Engineer: How does a binder cover a stretch of beta strands where greasy side chains sit among amides and positive charges? That is the problem posed by our target, a Pseudomonadota protein of the polyketide cyclase / dehydrase and lipid transport family.

The target sequence is MTQRRITLIMPASAAEAFEAFHNHDIRRQWDTLLSAAGVEGGGNHPYIGAITFNQGRGWKRHFALRTRFVNYLPPKVAAAVLVEPAGWFHWWAASMRHRDLGNQTSELIYTFNVQLRPRWLGWLLDPLVQRIFEYETRQRFAAMAGYLRDRNDTQAS

The starting nanobody is QVQLVESGGGLVQPGGSLRLSCAASGRISEDESMNWVRQPPGKGLEWVSGIDYDGSSKTYADSVEGRFTIIRDNDKKMVYLQMTSLKTEDTAVYYCARQDIDEEPLAYEGQGTQVTVSS

Predicted structure:
Amino acid sequence: MTQRRITLIMPASAAEAFEAFHNHDIRRQWDTLLSAAGVEGGGNHPYIGAITFNQGRGWKRHFALRTRFVNYLPPKVAAAVLVEPAGWFHWWAASMRHRDLGNQTSELIYTFNVQLRPRWLGWLLDPLVQRIFEYETRQRFAAMAGYLRDRNDTQAS
Amino acid sequence: QVQLVESGGGLVQPGGSLRLSCAASGRISEDESMNWVRQPPGKGLEWVSGIDYDGSSKTYADSVEGRFTIIRDNDKKMVYLQMTSLKTEDTAVYYCARQDIDEEPLAYEGQGTQVTVSS
């Protein structure tokens, strides 16, 4: 299987969850795996054709991935792909969808694919790497859900 | 499944114009953007332009901004790339691609259309 799908329920509306992920100012508050993120050329939000960079923390800060958004329709969908192979990555692509469920909740569906280089190594290890990426991505979404829950609790009081 | 067929490529001189066409076999979802990508000789894929469903968001790579125009006609199930002021570096195979919300982005299925800009 060349892609994986994560489906989660967020304790916020689709608009709030979308904004928390794609607004760089908000994302830095909850996404502890990043040391830097931004839109090349400036701005807080992506758009179709925008290149964004994401830089890891610690030893990963020496690896920044450049991704290009190929769809951006807030608050419903965003999709991005790797601009060019970088480090061990031959290919990366993801789409993210949101649907309101009511009562300040929403469904998040994240579909992604990760492929390693060289391709002979990817043949062996892509399934494992995709499982690892899925685990890390679920942890990242759990952090976002925590942020949204805490923010909404603070504002409701 | 939606299939995409590119056409309209050819040989032109620098400064010339071409219009590429992309025909879709079925309806494209209103949540799906349409994009043009190209592959220059001996190089990887390069994104050229993208357009949302109703045409309200159109964007272009810096290298083609001001020279290329993306156009979408949903009634005819067509996407076009109007290219003007062509340069030799625009030589590539051009592909039409959609964002497929059920698969990874930028799935392209066509053979593409060759654009060659040569004096």

Analyst: Every structure here is modelled, and every effect on binding is a computed judgement of the interface, not a measurement. Numbering runs sequentially along each chain, without an antibody scheme. Edits are always in the binder, and I'll label target residues as such. The starting design is our first lead.

Engineer: Does S33->Y + I51->L + S57->Y favour binding or disfavour it?

Analyst: Strongly disfavours it, in the prediction. S33 hydrogen-bonds to the backbone of target V70 and rests against target N71, while I51 and S57 graze target I48. The variant has no reliable placement. Tyrosine may be too large for the serine's niche, but the three edits can't be separated.

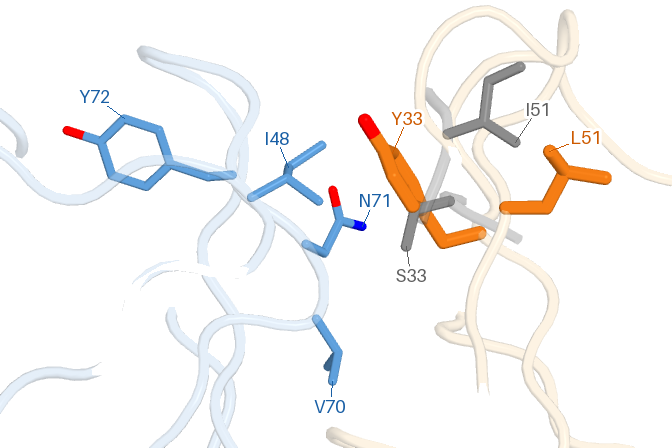
S33->Y + I51->L near target I48, V70 and N71, with old side chains gray, new ones orange and target residues blue. Each close-up shows one of several predicted models, with close polar atoms joined by dashes; the text follows the consensus of the predictions, so the two can differ.

Engineer: I'm deciding whether to order E30->Y + S57->I + T59->Y. Does it bind better or worse than the current lead?

Analyst: Worse; predicted binding drops. E30 only brushes target L73, but T59 lies against target Y47 and I48 and hydrogen-bonds to the latter's backbone. Losing that bond could matter, though the new arrangement is too uncertain to tell.

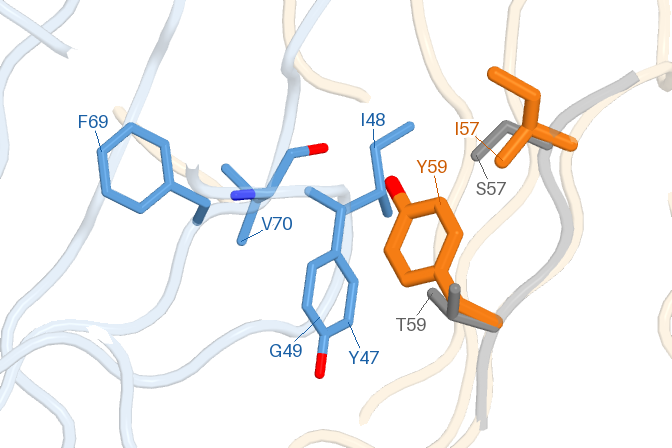
T59->Y + S57->I, overlaid on the earlier pose beside target Y47, I48 and G49.

Engineer: True or false: E30->D + I101->S strengthens binding.

Analyst: True, modelled binding improves, and this becomes the current lead. I101 simply leans on target R97; serine keeps that contact and adds a hydrogen bond, plausibly a better match for arginine's polar tip. D30 has no steady partner.

The binder also shifts. D31 gains a salt bridge to target R97 and L45 a backbone hydrogen bond to target H90, while N35 and T59 lose their bonds to the target backbone. The benefit may therefore be spread across the interface.

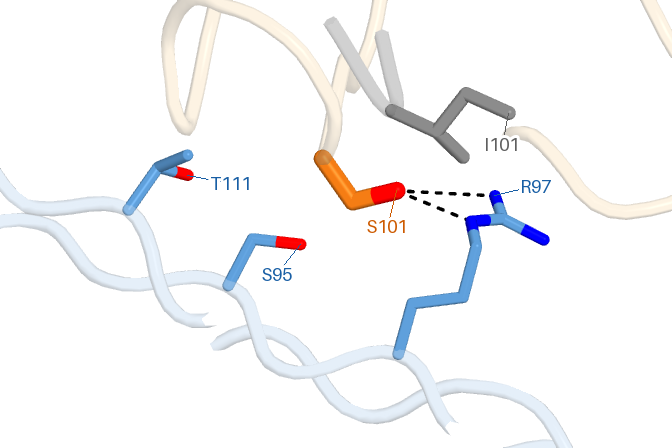
I101->S beside target S95, R97 and T111.

Engineer: Would S57->L + S101->R tighten or loosen the grip?

Analyst: Loosen it greatly, the prediction says, leaving no dependable pose. In the current lead, S57 sits against target I48 and S101 bonds to target R97. An arginine at 101 would bring two positive charges together, a likely liability.

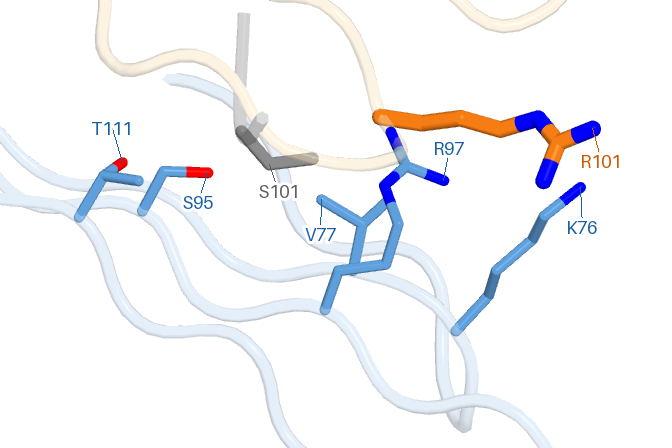
S101->R, overlaid on the earlier pose near target K76, S95 and R97.

Engineer: Does D100->N + S101->D compromise binding relative to the current lead?

Analyst: Yes, computed binding is weaker. D101 replaces serine's hydrogen bond to target R97 with a salt bridge, while N100 loses aspartate's faint contact with target T111. The pair effectively moves a negative charge one position along the loop. The contacts don't explain the drop, though the charge may be better placed at 100.

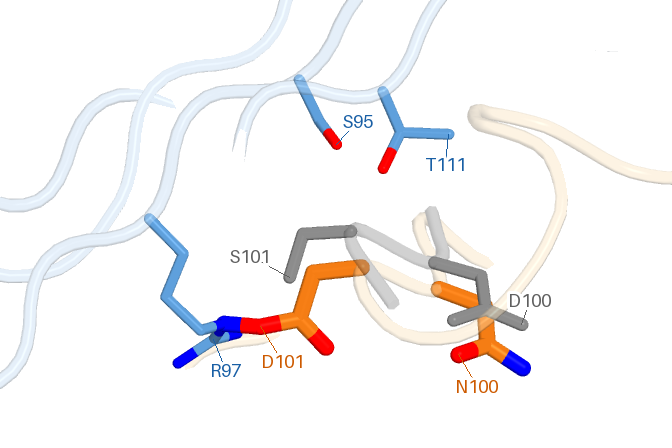
D100->N + S101->D beside target S95, R97 and T111.

Engineer: Before I put S33->R + E104->Y on the order sheet, does it hurt binding?

Analyst: Yes, predicted binding suffers badly. E104 only skims target Q3, T111 and N113, whereas S33 holds the backbone of target V70. Both replacements are bulky, so crowding is plausible, but there is no trustworthy structure to confirm it.

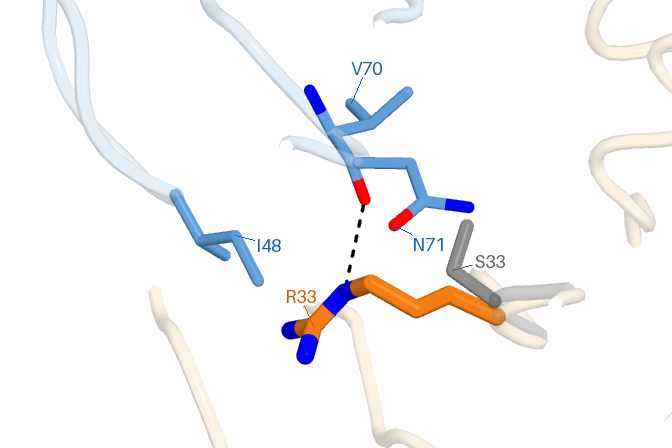
S33->R near target I48, V70 and N71.

Engineer: Is S33->A + E103->Y favourable or unfavourable?

Analyst: Very unfavourable in the model, with no settled placement. Alanine lacks the hydroxyl that S33 offers to target V70, so bulk at 33 can't be the explanation here. However, E103 makes a backbone hydrogen bond with target Q3, and tyrosine might disturb that part of the loop.

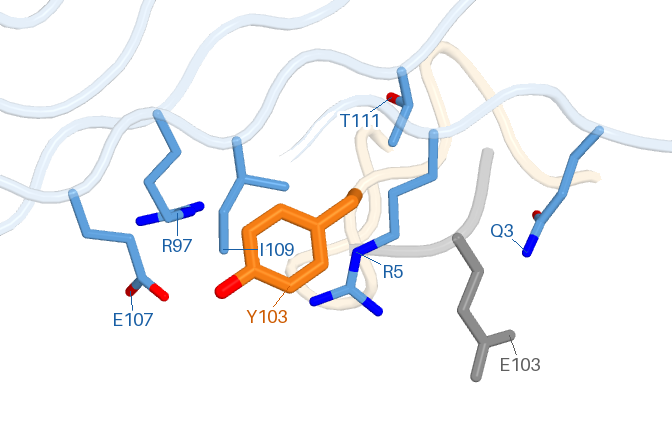
E103->Y, overlaid on the earlier pose near target Q3, R5 and T111.

Engineer: If I order S57->I + P105->R, should I expect better or worse binding?

Analyst: Expect much worse. P105 nestles against target A93, A94, T111 and F112, and S57 against target I48. The variant's contacts are unresolved, but a long, charged arginine seems a poor substitute for a compact ring that also stiffens the loop.

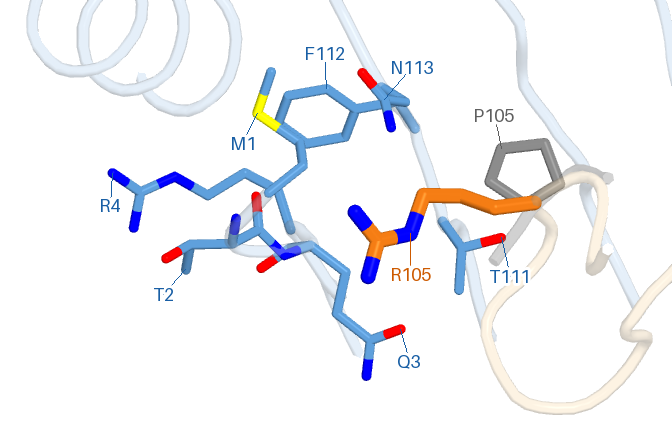
P105->R, overlaid on the earlier pose near target Q3, T111, F112 and N113.

Engineer: True or false: S101->Y + P105->N makes binding stronger.

Analyst: False; predicted binding gets far weaker, and no clear pose emerges. The edits remove both the serine that bonds to target R97 and the proline over target A93 and A94. Asparagine is fairly small, so proline's shape and nonpolar surface may count, although the tyrosine could also be responsible.

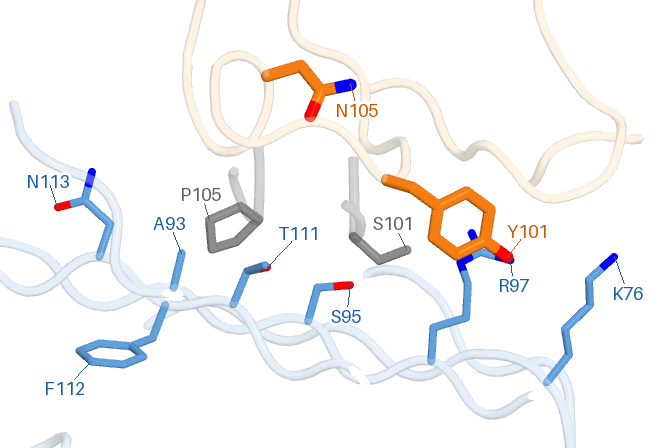
S101->Y + P105->N, overlaid on the earlier pose near target A93, R97 and T111.

Engineer: Would S57->I + D102->S + P105->L tighten the hold or loosen it?

Analyst: Loosen it sharply, as modelled. The original residues supply contact with target I48, a backbone hydrogen bond to target R5 and the proline's fit around target A93. Leucine keeps 105 hydrophobic, yet the binder can't be placed reliably. Greasiness alone may not replace proline, though the other edits cloud that reading.

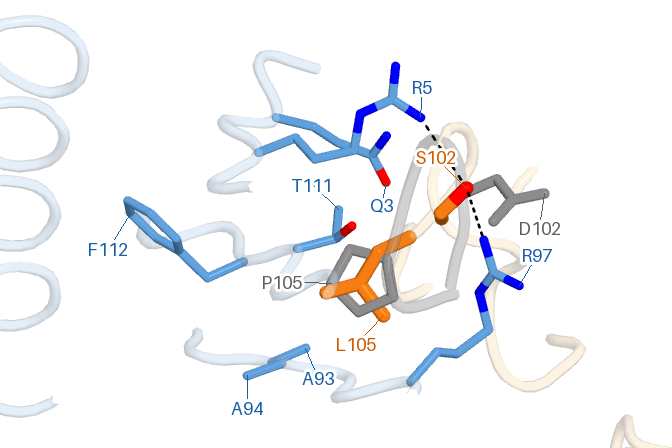
D102->S + P105->L near target R5, A93, A94 and T111.

Engineer: Does Q99->T + E104->G compromise binding?

Analyst: No, it's a large predicted improvement, and both edits enter the current lead. T99 keeps glutamine's hydrogen bond to target N71 but gives up target S95 and A79. G104, like the glutamate, hardly meets the target.

Nearby, D100 now hydrogen-bonds to target S95, E32 forms a salt bridge with target R97 as S101 lets go of it, and L45 reaches target M1. My inference is that a shorter side chain and a flexible glycine let their neighbours settle better.

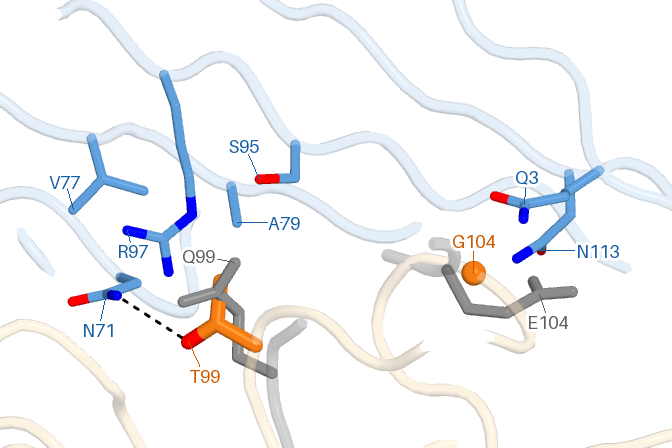
Q99->T + E104->G among target Q3, N71, S95 and N113.

Engineer: Before D30->R + E103->P goes on the order sheet, does it do any harm?

Analyst: No, it's predicted to be essentially neutral, so the current lead stays. Position 30 remains at the fringe, near target L73. P103 makes a backbone hydrogen bond to target Q3, which E103 only grazes in this lead, and T99 picks up target A79. Those gains may offset E32 losing its salt bridge and L106 losing target V70.

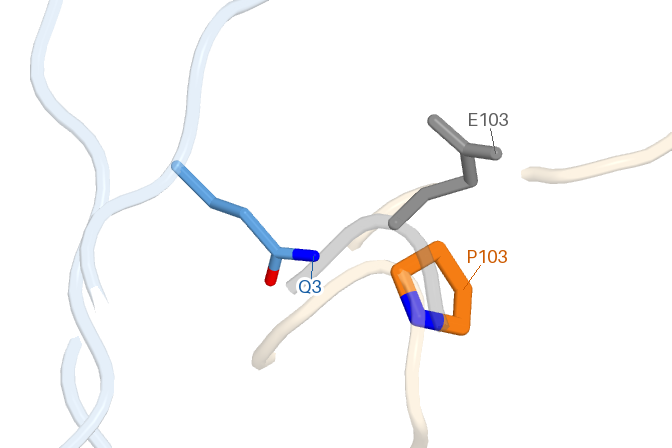
E103->P beside target Q3.

Engineer: Does S101->K + L106->T favour binding or disfavour it?

Analyst: Disfavours it heavily, by the computation, with no credible pose. L106 covers target V70, V81 and A93, a hydrophobic patch that the smaller, more polar threonine would probably cover poorly. S101 lightly touches target R5, so lysine could add charge repulsion.

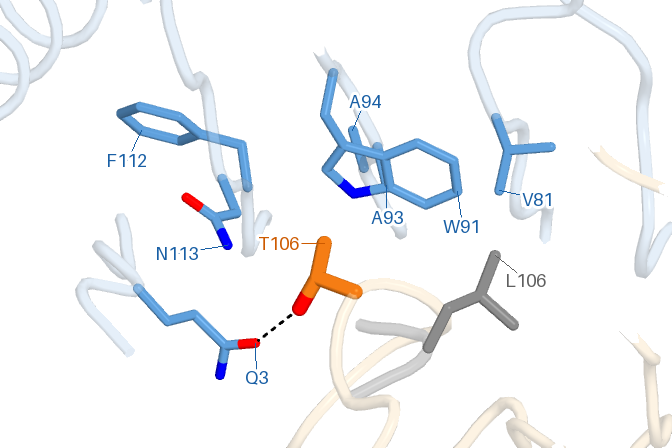
L106->T near target V81, W91 and A93.

Engineer: I'm considering D30->Y + E32->R + S57->F. Better or worse than the current lead?

Analyst: Far worse, in the prediction. Reversing the charge at 32 would turn its attraction to target R97 into repulsion. That is a natural suspect, but the geometry is uncertain, and this round also puts aromatic rings at 30, near target L73 and K76, and at 57, against target I48.

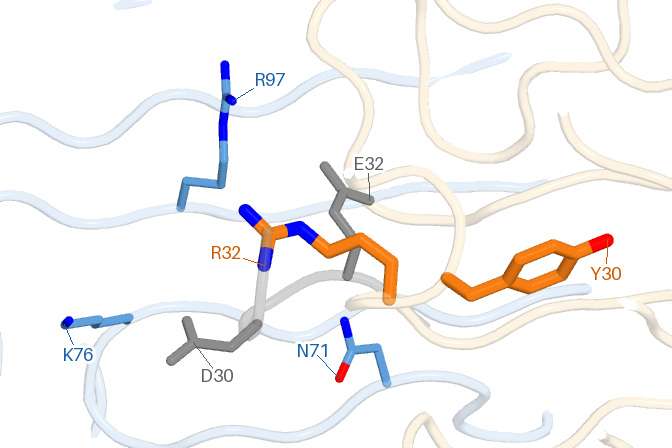
D30->Y + E32->R near target N71, K76 and R97.

Engineer: True or false: S33->T + T59->N + T99->S strengthens binding.

Analyst: True, computed binding improves, and all three carry forward. T33 retains the bond to the backbone of target V70 and now also presses against that valine, presumably through its extra methyl. N59 contacts target G49 in place of target I48, and S99 preserves the bond to target N71.

Elsewhere, L45 gains contact with target Q115 and D102 a backbone bond to target R5, while D62 loses a salt bridge to target R68. No single edit can claim the gain.

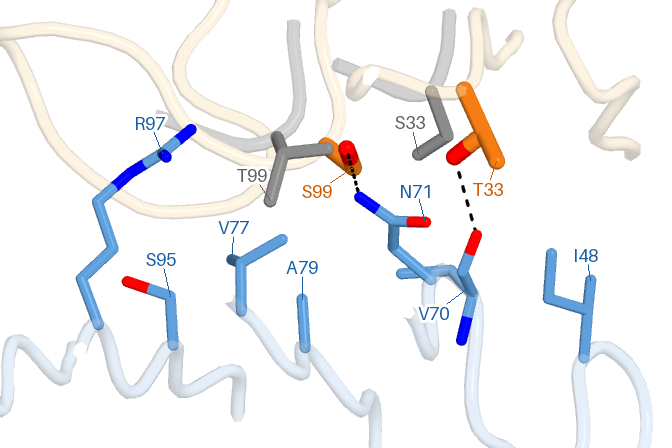
S33->T + T99->S beside target V70, N71 and A79.

Engineer: Would S99->E + E103->M tighten or loosen the grip?

Analyst: Loosen it, according to the model. E99 keeps target N71 and adds a hydrogen bond to target S95 and a salt bridge to target R97. But D100 loses its hold on that serine, and E32 its bridge to that arginine. M103 retains the backbone bond to target Q3. Glutamate seems to compete for partners its neighbours already serve.

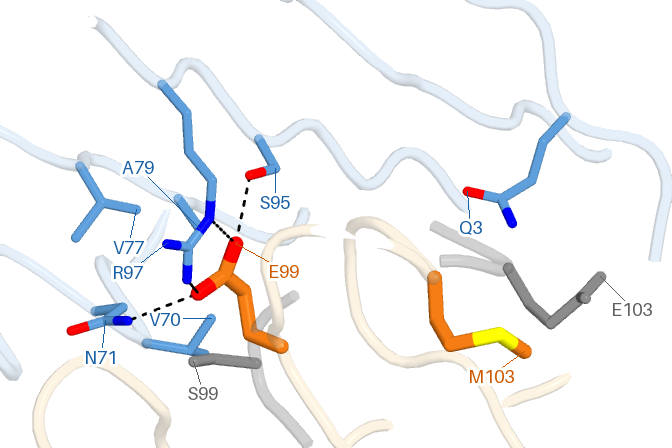
S99->E + E103->M among target Q3, N71, S95 and R97.

Engineer: Does D52->G + S57->T + G104->L compromise binding relative to the current lead?

Analyst: Yes, severely, as predicted. G52 loses a slight touch on target I48, while T57 stays against it. L104 contacts target M1, Q3 and N113, far more than glycine manages, yet E32's salt bridge disappears, as does the packing of L45 against target Q115 and of D100 against target S95. Filling that space may pull the wider interface out of alignment.

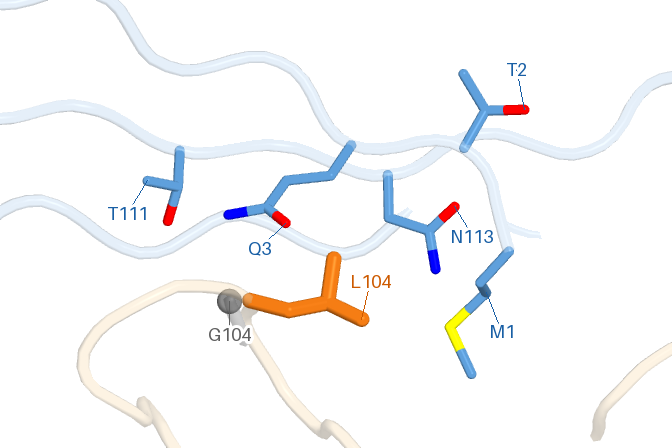
G104->L beside target M1, Q3 and N113.

Engineer: Before I order D100->W + E103->L + P105->F, does it hurt binding?

Analyst: Yes, expected binding falls a long way. W100 spreads over target S95, M96, R97, I109 and T111, but sacrifices aspartate's hydrogen bond and salt bridge. The loop rearranges: L103 leaves target Q3 to hover near target V70 and V81, and F105 abandons the patch around target A93 for target Q3. The added hydrophobic surface apparently can't repay those losses.

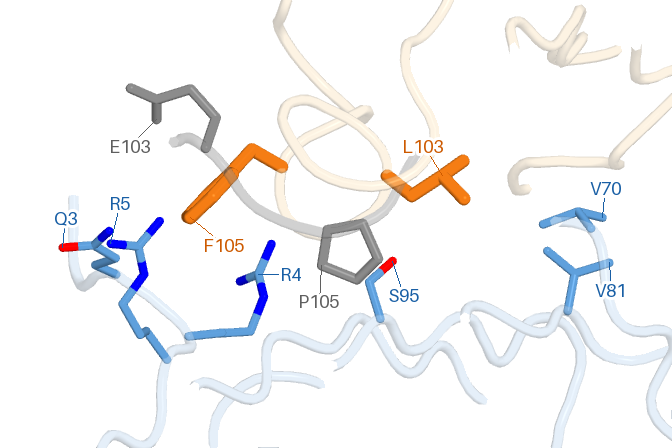
E103->L + P105->F near target Q3, V70 and V81, with the old binder overlaid on the new pose.

Engineer: Which design comes out best overall?

Analyst: The current lead, which differs from the start by E30->D + S33->T + T59->N + Q99->S + I101->S + E104->G and is predicted to bind far better, with a confidently modelled interface.

Its sequence is QVQLVESGGGLVQPGGSLRLSCAASGRISDDETMNWVRQPPGKGLEWVSGIDYDGSSKNYADSVEGRFTIIRDNDKKMVYLQMTSLKTEDTAVYYCARSDSDEGPLAYEGQGTQVTVSS

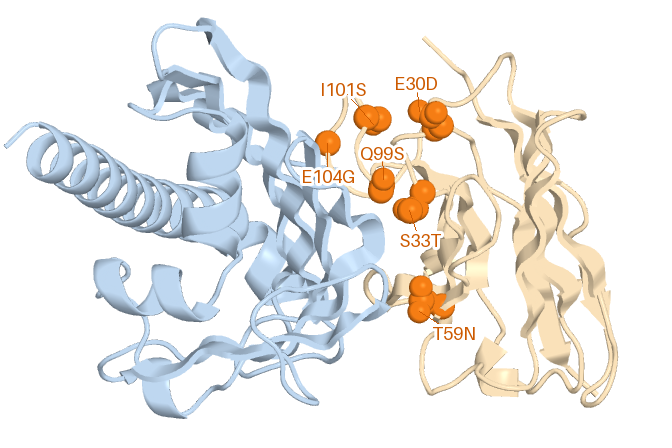
The whole final complex, with the target pale blue, the binder pale orange and side chains that differ from the start as orange spheres.

Engineer: So what does this target want from a binder?

Analyst: The predictions favour small hydroxyl side chains at 33 and 99, bonding to the backbone of target V70 and to target N71. They favour acids at 31, 32 and 100 around target R97, with D31 also pairing with target K76. Hydrophobic cover comes from P105 over target A93 and A94, from W47 and L106 over target V70, V81 and W91, and from L45 against target M1, W91 and Q115. Positions 102 and 103 make backbone bonds to target R5 and Q3, flanked by a small serine at 101 and glycine at 104.

The predictions argue against positive charge at 32 or 101, bulk at 33, 57 or 104, a long acid at 99, and replacing D100, P105 or L106. Those warnings all come from combined edits, so each is an inference. Overall, the modelled interface favours compact side chains that leave their neighbours' hydrogen bonds and salt bridges intact.